# Side-chain replacements in a nanobody against a MerR family regulator

A phenylalanine projects from a helix of the target, a MerR family transcriptional regulator from the Bacteroidota/Chlorobiota group. Around its ring gather loop and framework side chains of the binder, a nanobody.

Target sequence: MPYKEREISKKYYSIGEVAEKLDLNTSLIRFWESEFEILNPKKNKKGLRKYTQKDIEIIEKIYHLLKKQGFTIDGAKKAFKRKEETDSETFQSQLENIKNRLLEIRKKI

Starting nanobody: EVQLLESGGGEVQPGGSLRLSCAASGFTVGTSAVHWYRQAPGKQREWVSTILSDGFPLYASSVKGRFTISRDNAKNTLYLQMSSLRAEDTAVYYCAKFEEIPEDEDDTVYWGQGTLVTVKP

This is the structural model for those sequences.
Amino acid sequence: MPYKEREISKKYYSIGEVAEKLDLNTSLIRFWESEFEILNPKKNKKGLRKYTQKDIEIIEKIYHLLKKQGFTIDGAKKAFKRKEETDSETFQSQLENIKNRLLEIRKKI
Amino acid sequence: EVQLLESGGGEVQPGGSLRLSCAASGFTVGTSAVHWYRQAPGKQREWVSTILSDGFPLYASSVKGRFTISRDNAKNTLYLQMSSLRAEDTAVYYCAKFEEIPEDEDDTVYWGQGTLVTVKP
């Protein structure tokens, strides 16, 4: 079993650490949690939020979509769904594309 | 303590306009994201619009292009200018602020009492 490779600097971050790292308010991060299902950090047994590096990347992506690319919140939600589908369907989509190309070639013969 | 008081609701004809106000105390609207939500009869409360601390506005797709969020930092007041109103905009409108205390606080959301907007058929 490979030992856990280093994540960047910490495995988990508090909401205050994330806010400082990203130069955001904690209230904005909490609002995005309420709106984006993909942003759902777990709480430890003491009730404190545990943000992973993946959660931080999601928050950065939300910021980028809304502030830099002009997405609505609904648009950003759909963009996360498209990326998730693309990642999970890469092999299946390639196979379906090849199948469709073969069917088109057969029709032309 | 954070308090929010909405006003400006009323009855309006379809295509009409209203401006809602939210007077805030216990925090500065220019330092935090502040939000509008609405709740139509028999429906769950839904997000409408947000103004970020830097003034950047966000809108639900259903209201974008018709509603404009703004604030007056000197009056510590949040606004929602509603135009081209439709029957489906009928709801109680609430302003809201999420808790900002880091690390040791739960998911408290501060709500106002709401102001009713009725768009007559």
């Amino acid at each position: 079993m490979p030992y856990k490779e280093r994540e960047i600097s910490k495995k988990y971050y508090s909401i205050g650490e994330v806010a400082e790292k990203l130069d955001l308010n904690t209230s904005l991060i909490r609002f995005w949690e309420s709106e984006f299902e993909i942003l759902n950090p777990k709480k430890n047994k003491k009730g404190l939020r545990k943000y992973t590096q993946k959660d931080i990347e999601i928050i950065e992506k939300i910021y980028h979509l809304l502030k830099k690319q002009g997405f609505t919140i609904d648009g950003a939600k759909k963009a996360f769904k498209r990326k998730e589908e693309t990642d999970s369907e890469t092999f299946q989509s390639q196979l379906e594309n090849i199948k469709n190309r073969l069917l088109e070639i057969r029709k032309k013969i | 303590e954070v308090q929010l008081l909405e006003s400006g609701g009323g009855e309006v004809q379809p295509g009409g306009s209203l401006r809602l106000s939210c007077a805030a105390s216990g925090f500065t609207v220019g330092t935090s994201a502040v939000h509008w939500y609405r709740q139509a009869p028999g429906k769950q409360r839904e997000w409408v619009s947000t103004i970020l601390s830097d003034g950047f506005p966000l809108y639900a797709s259903s209201v974008k292009g018709r509603f404009t969020i703004s604030r007056d930092n000197a009056k510590n007041t949040l606004y929602l200018q509603m135009s081209s109103l439709r029957a489906e905009d009928t709801a109680v409108y609430y302003c809201a602020k999420f808790e900002e205390i880091p690390e040791d606080e739960d998911d408290t959301v501060y709500w106002g009492q709401g102001t009713l907007v009725t768009v007559k058929p």

Every structure and outcome here is computed, and none is measured. Residues are numbered sequentially along each chain, without an antibody numbering scheme. Each step makes one replacement in the working design, the best nanobody so far.

## Asp54Tyr

Asp54, in CDR2, forms a salt bridge with target Lys67. For the Asp54Tyr variant, we would expect weaker binding than the working design's. No reliable pose emerges, plausibly because a bulky, neutral ring cannot stand in for the charge pair.

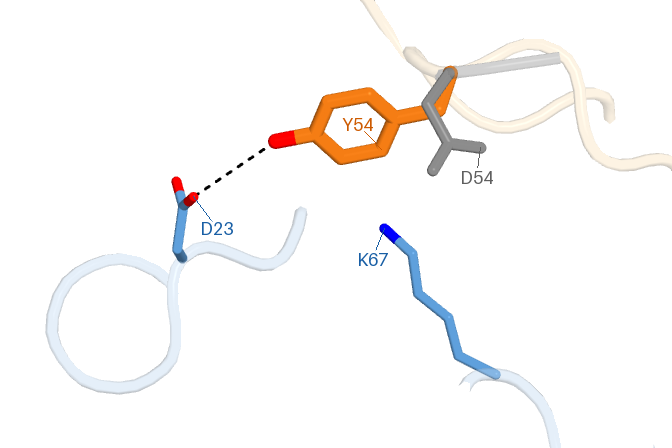
Asp54Tyr, with the old side chain in gray, the new in orange, and target Asp23 and Lys67 in blue. Only one of the repeated predictions is pictured each time, with dashes for its possible hydrogen bonds; the text goes by what most predictions agree on, which may be fewer bonds.

## His35Leu

His35, in CDR1, lies against target Phe31. His35Leu is likely to be detrimental to binding. The variant's placement is uncertain, but a branched leucine may fit the phenylalanine less well than a flat ring does.

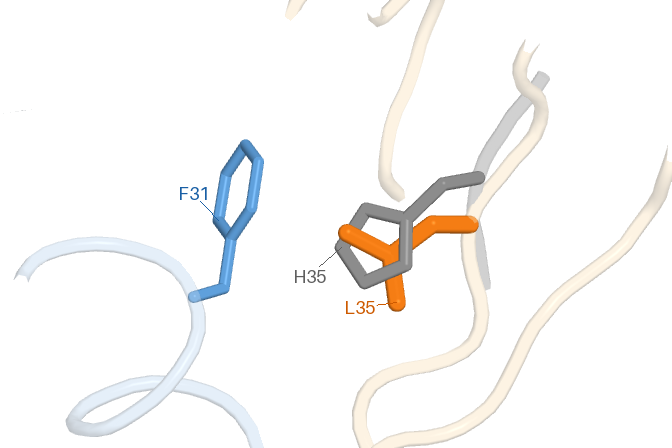
His35Leu beside target Phe31.

## Phe98Tyr

Phe98, in CDR3, rests on a target helix, against Ser27, Arg30, Phe31 and Ser34. With Phe98Tyr, predicted affinity decreases. The new contacts cannot be assigned with confidence; the site may have no room or partner for the added hydroxyl.

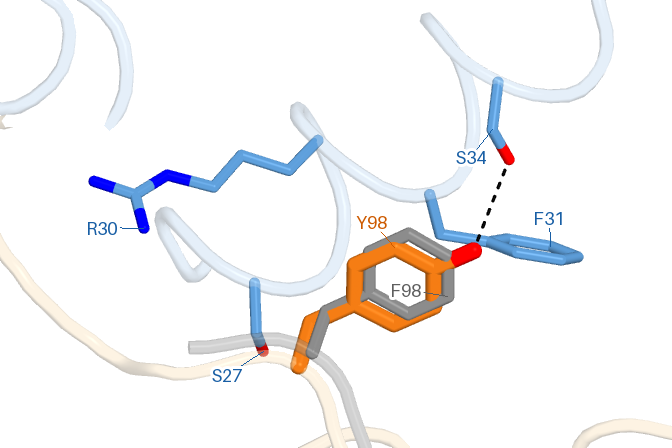
Phe98Tyr with target Ser27, Arg30, Phe31 and Ser34.

## Phe98Ser

Here serine replaces the same helix-bound ring. Next to the working design, the Phe98Ser variant is predicted to bind worse. It finds no convincing pose, and serine is probably too small to cover that surface.

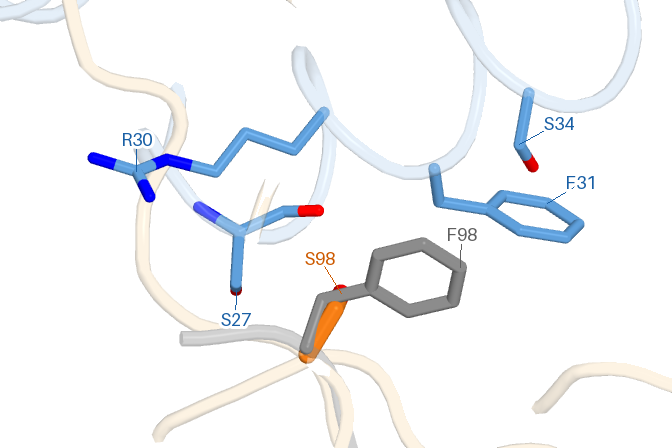
Phe98Ser, laid onto the working design's pose, with target Ser27, Arg30, Phe31 and Ser34.

## Ile101Asp

Ile101, in CDR3, only grazes target Thr26 and Arg30. For Ile101Asp, we would expect far stronger binding, and this variant becomes the working design.

Asp101 makes a backbone hydrogen bond with target Arg30. Meanwhile, binder Thr50 leaves target Phe31, binder Lys64 leaves target Thr72, and binder Glu100 loses its hydrogen bond to target Ser27. An acid probably suits this basic neighborhood better than a poorly buried hydrocarbon, and it may also help the loop settle against the arginine.

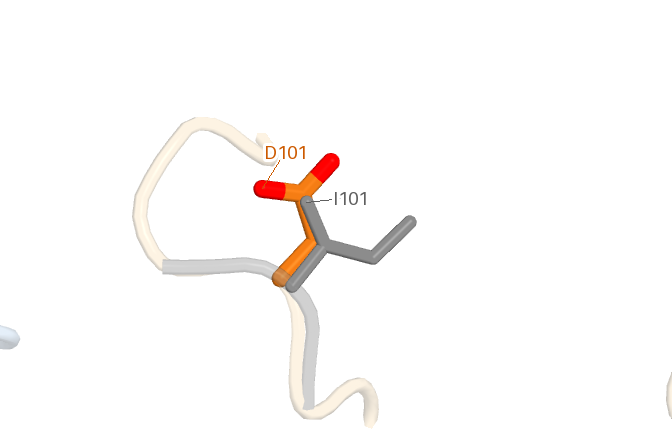
Close-up of Ile101Asp, with no target residue near enough to draw.

## Glu99Ser

Glu99, in CDR3, has a backbone hydrogen bond with target Arg30. Glu99Ser is likely neutral for binding and is not carried forward. The bond persists, as suits a main-chain interaction, and binder Asp107 gains a salt bridge to the same arginine without evident benefit.

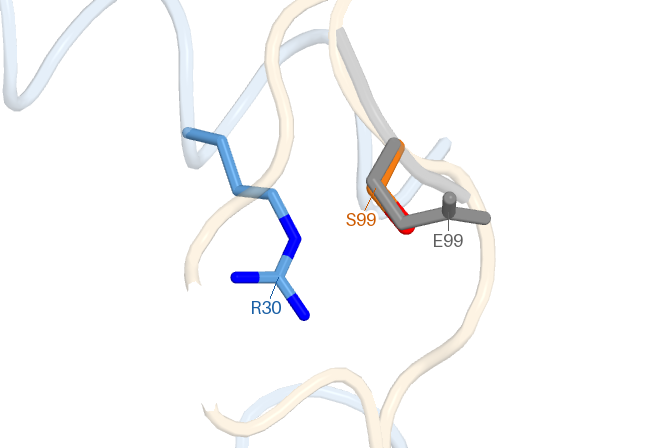
Glu99Ser beside target Arg30.

## Asp107Thr

Asp107, in CDR3, forms salt bridges with target Lys43 and Arg49. The Asp107Thr variant's computed affinity falls. Threonine manages only a hydrogen bond to Arg49. Target Arg30 gains a salt bridge with binder Asp104 and a backbone hydrogen bond with binder Asp106, but these apparently do not repay the lost charge pairs.

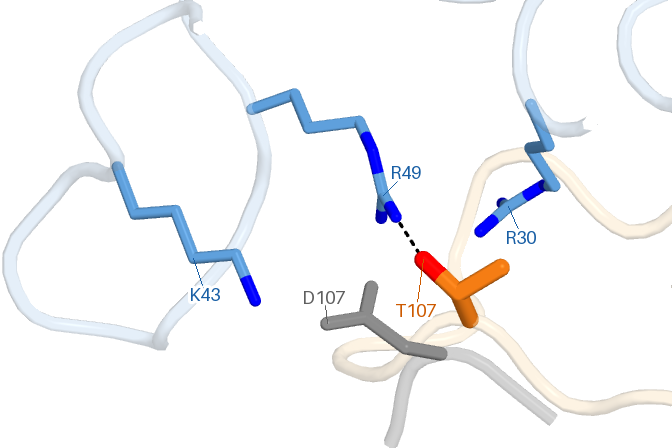
Asp107Thr with target Arg30, Lys43 and Arg49.

## Leu52Met

Leu52, in CDR2, nestles against target Leu28 and Lys67. The Leu52Met variant is predicted to bind about as well as the working design, which keeps its leucine. Methionine touches the same partners, suggesting that either nonpolar chain will serve. Binder Ser53 adds a hydrogen bond to target Asn25, and binder Asp107 a salt bridge to target Arg30.

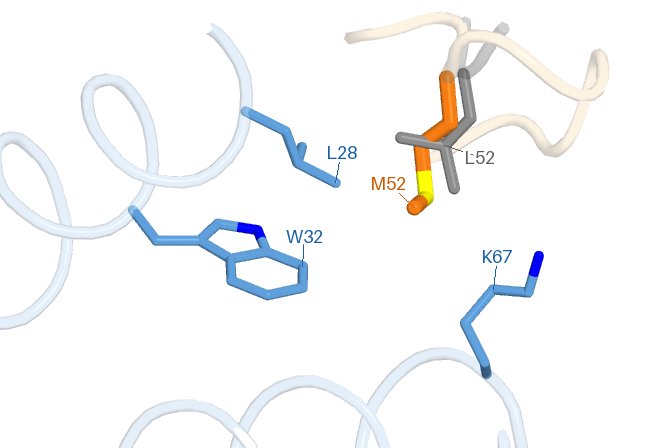
Leu52Met with target Leu28, Trp32 and Lys67.

## Asp107Gly

Glycine removes the binder side chain that pairs with target Lys43 and Arg49. For Asp107Gly, we would expect binding to be weaker than the working design's. Glycine merely brushes target Arg30 and Arg49. Hydrogen bonds appear from binder Ser53 to target Asn25, and from binder Glu100 to target Thr26 and the Ser27 backbone, yet the missing charge again seems to matter more.

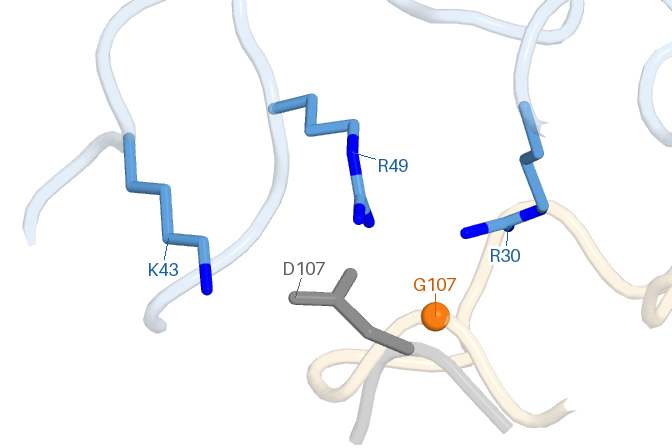
Asp107Gly with target Arg30, Lys43 and Arg49.

## Pro102Ile

Pro102, in CDR3, makes glancing contact with target Ile15, Gly16, Arg30 and Leu48. Pro102Ile is likely to leave binding about unchanged, so proline stays. Isoleucine settles against target Ile15, a contact perhaps too peripheral to matter.

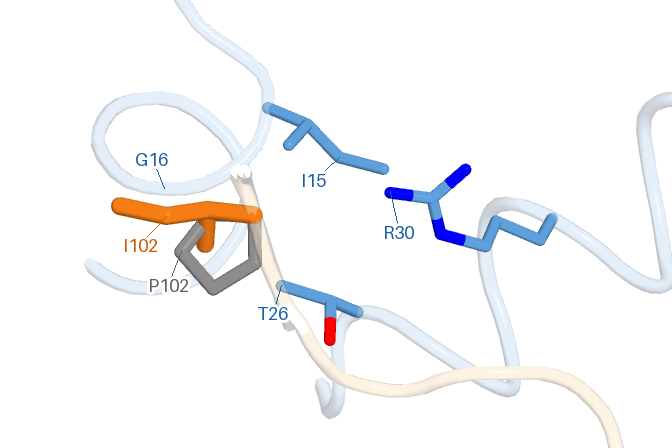
Pro102Ile with target Ile15, Gly16, Thr26 and Arg30.

## Phe98His

Histidine replaces the binder ring that spans target Ser27, Arg30, Phe31 and Ser34. The predicted affinity of Phe98His drops. Histidine keeps these partners except Ser34, and binder Trp47 parts from target Glu35. Binder Ala33, Ser53 and Glu100 gain contacts with target Leu28, Asn25 and Ser27, respectively. Taken with tyrosine and serine, the result suggests a site matched to phenylalanine's size and lack of polarity.

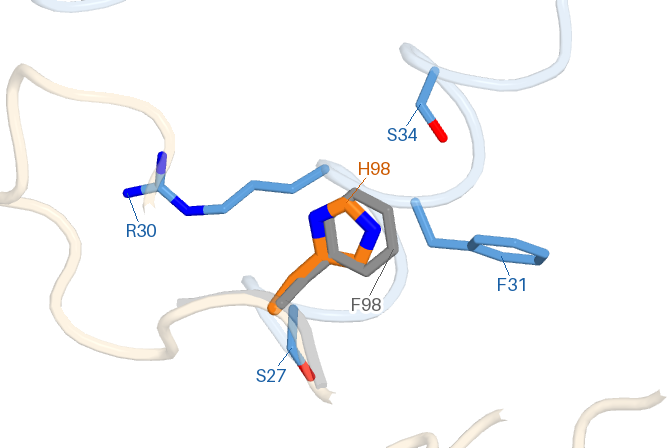
Phe98His with target Ser27, Arg30, Phe31 and Ser34.

## Asp106Lys

Asp106, in CDR3, has no persistent target contact in the working design. Next to that design, the Asp106Lys variant is predicted to bind better, and it is carried forward. Lysine finds no lasting partner either, although binder Glu105 now lies against target Gly47. Direct contacts do not explain the gain; the charge reversal may alter how this very acidic loop arranges itself.

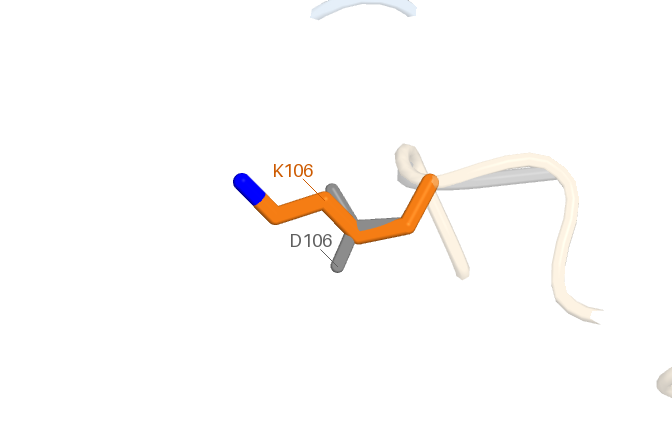
Close-up of Asp106Lys, with no target residue near enough to draw.

## Tyr59Asn

Tyr59, in CDR2, just reaches target Thr72. For Tyr59Asn, we would expect binding on par with the working design's, and tyrosine is retained. Asparagine makes no sustained target contact, so there was probably little to lose here.

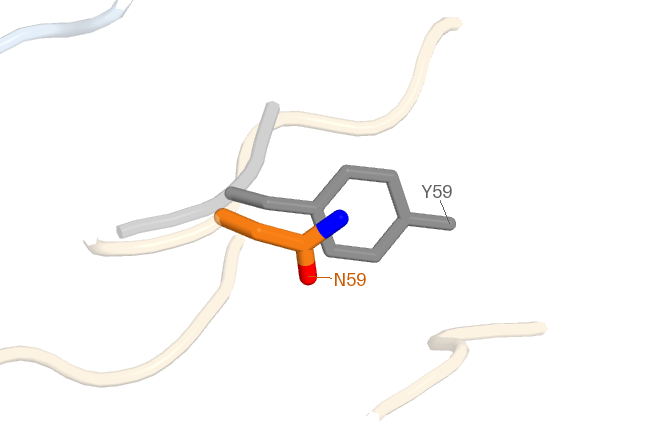
Close-up of Tyr59Asn, with no target residue near enough to draw.

## Glu99Asn

Binder Glu99 still holds target Arg30 through a backbone hydrogen bond. Relative to the working design, Glu99Asn is likely detrimental to binding. The bond survives, as it does with serine, so the contacts leave this loss unexplained.

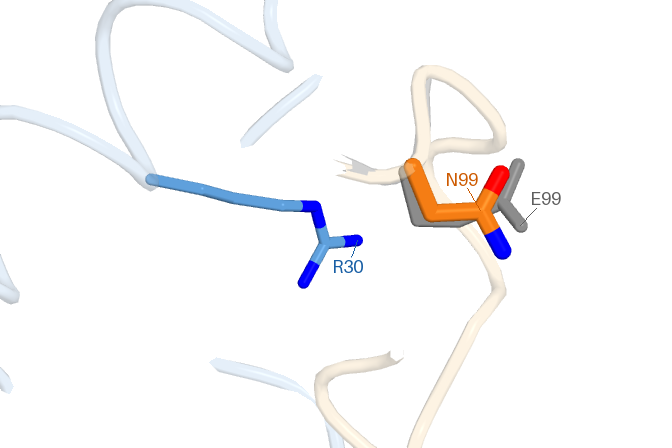
Glu99Asn beside target Arg30.

## Thr50Val

Thr50, in CDR2, is back against target Phe31 in the current working design. With Thr50Val, computed affinity falls sharply, and no dependable pose remains. Valine is nearly the same shape but has a methyl in place of the hydroxyl. That hydroxyl may help organize the binding face, though the target contacts reveal no such role.

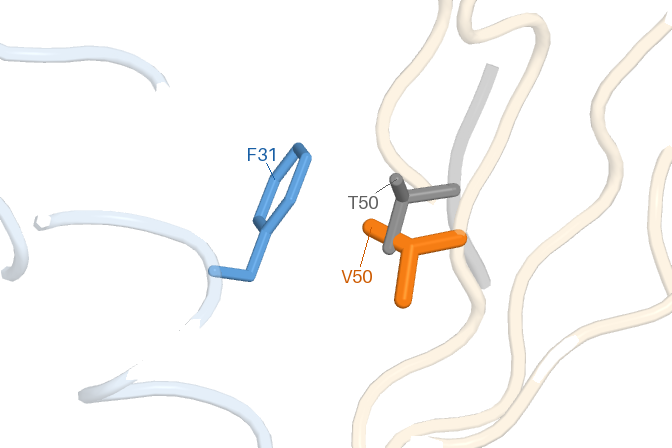
Thr50Val beside target Phe31.

## Ala33Val

Ala33, in CDR1, scarcely reaches target Ser27 and Leu28. The Ala33Val variant is predicted to bind better than the working design and takes its place. Valine presses against target Asn25 and Leu28, probably filling space that alanine leaves open. Binder Glu100 gains a hydrogen bond to target Asn25, while binder Trp47 loses touch with target Glu35.

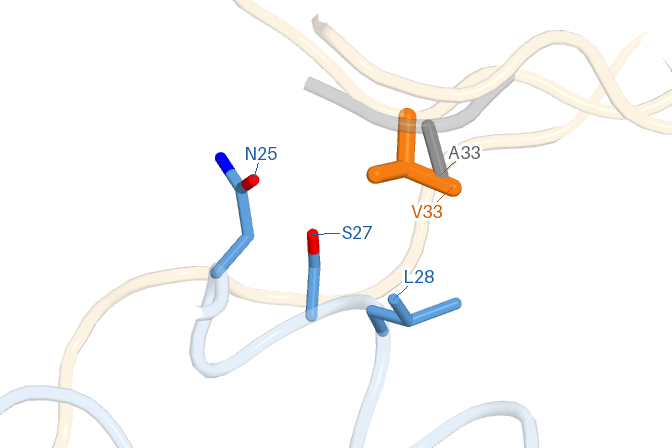
Ala33Val with target Asn25, Ser27 and Leu28.

## Ala33Val/Ile101Asp/Asp106Lys

The best design of the series carries Ala33Val/Ile101Asp/Asp106Lys. Its interface is modelled with confidence, and it is predicted to bind far better than the starting nanobody.

Final nanobody: EVQLLESGGGEVQPGGSLRLSCAASGFTVGTSVVHWYRQAPGKQREWVSTILSDGFPLYASSVKGRFTISRDNAKNTLYLQMSSLRAEDTAVYYCAKFEEDPEDEKDTVYWGQGTLVTVKP

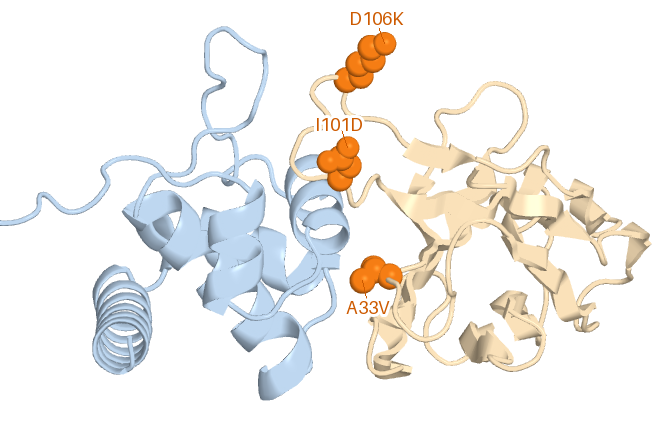
The whole final complex, with the target in pale blue, the binder in pale orange and the side chains of Ala33Val/Ile101Asp/Asp106Lys as orange spheres.

## What this target wants from a binder

The predictions favor a closely fitted core around target Phe31, built from binder His35, Phe98 and the untested Trp47, with threonine kept at position 50. Beside target Leu28, they favor moderately sized nonpolar side chains: valine over alanine at binder position 33, and leucine or methionine at 52.

Around this core, they favor acids near the target's basic residues: binder Asp54 at Lys67, Asp107 at Lys43 and Arg49, and Asp101, with its backbone hydrogen bond, at Arg30. Placement appears to count for more than total charge, since lysine outranks aspartate at binder position 106, where neither has a steady partner.

Binder positions 59 and 102 tolerate the replacements tried, and 99 accepts serine but not asparagine. The predictions argue against removing the salt-bridging aspartates, and against disturbing the side chains around target Phe31, even with replacements as conservative as Phe98Tyr or Thr50Val.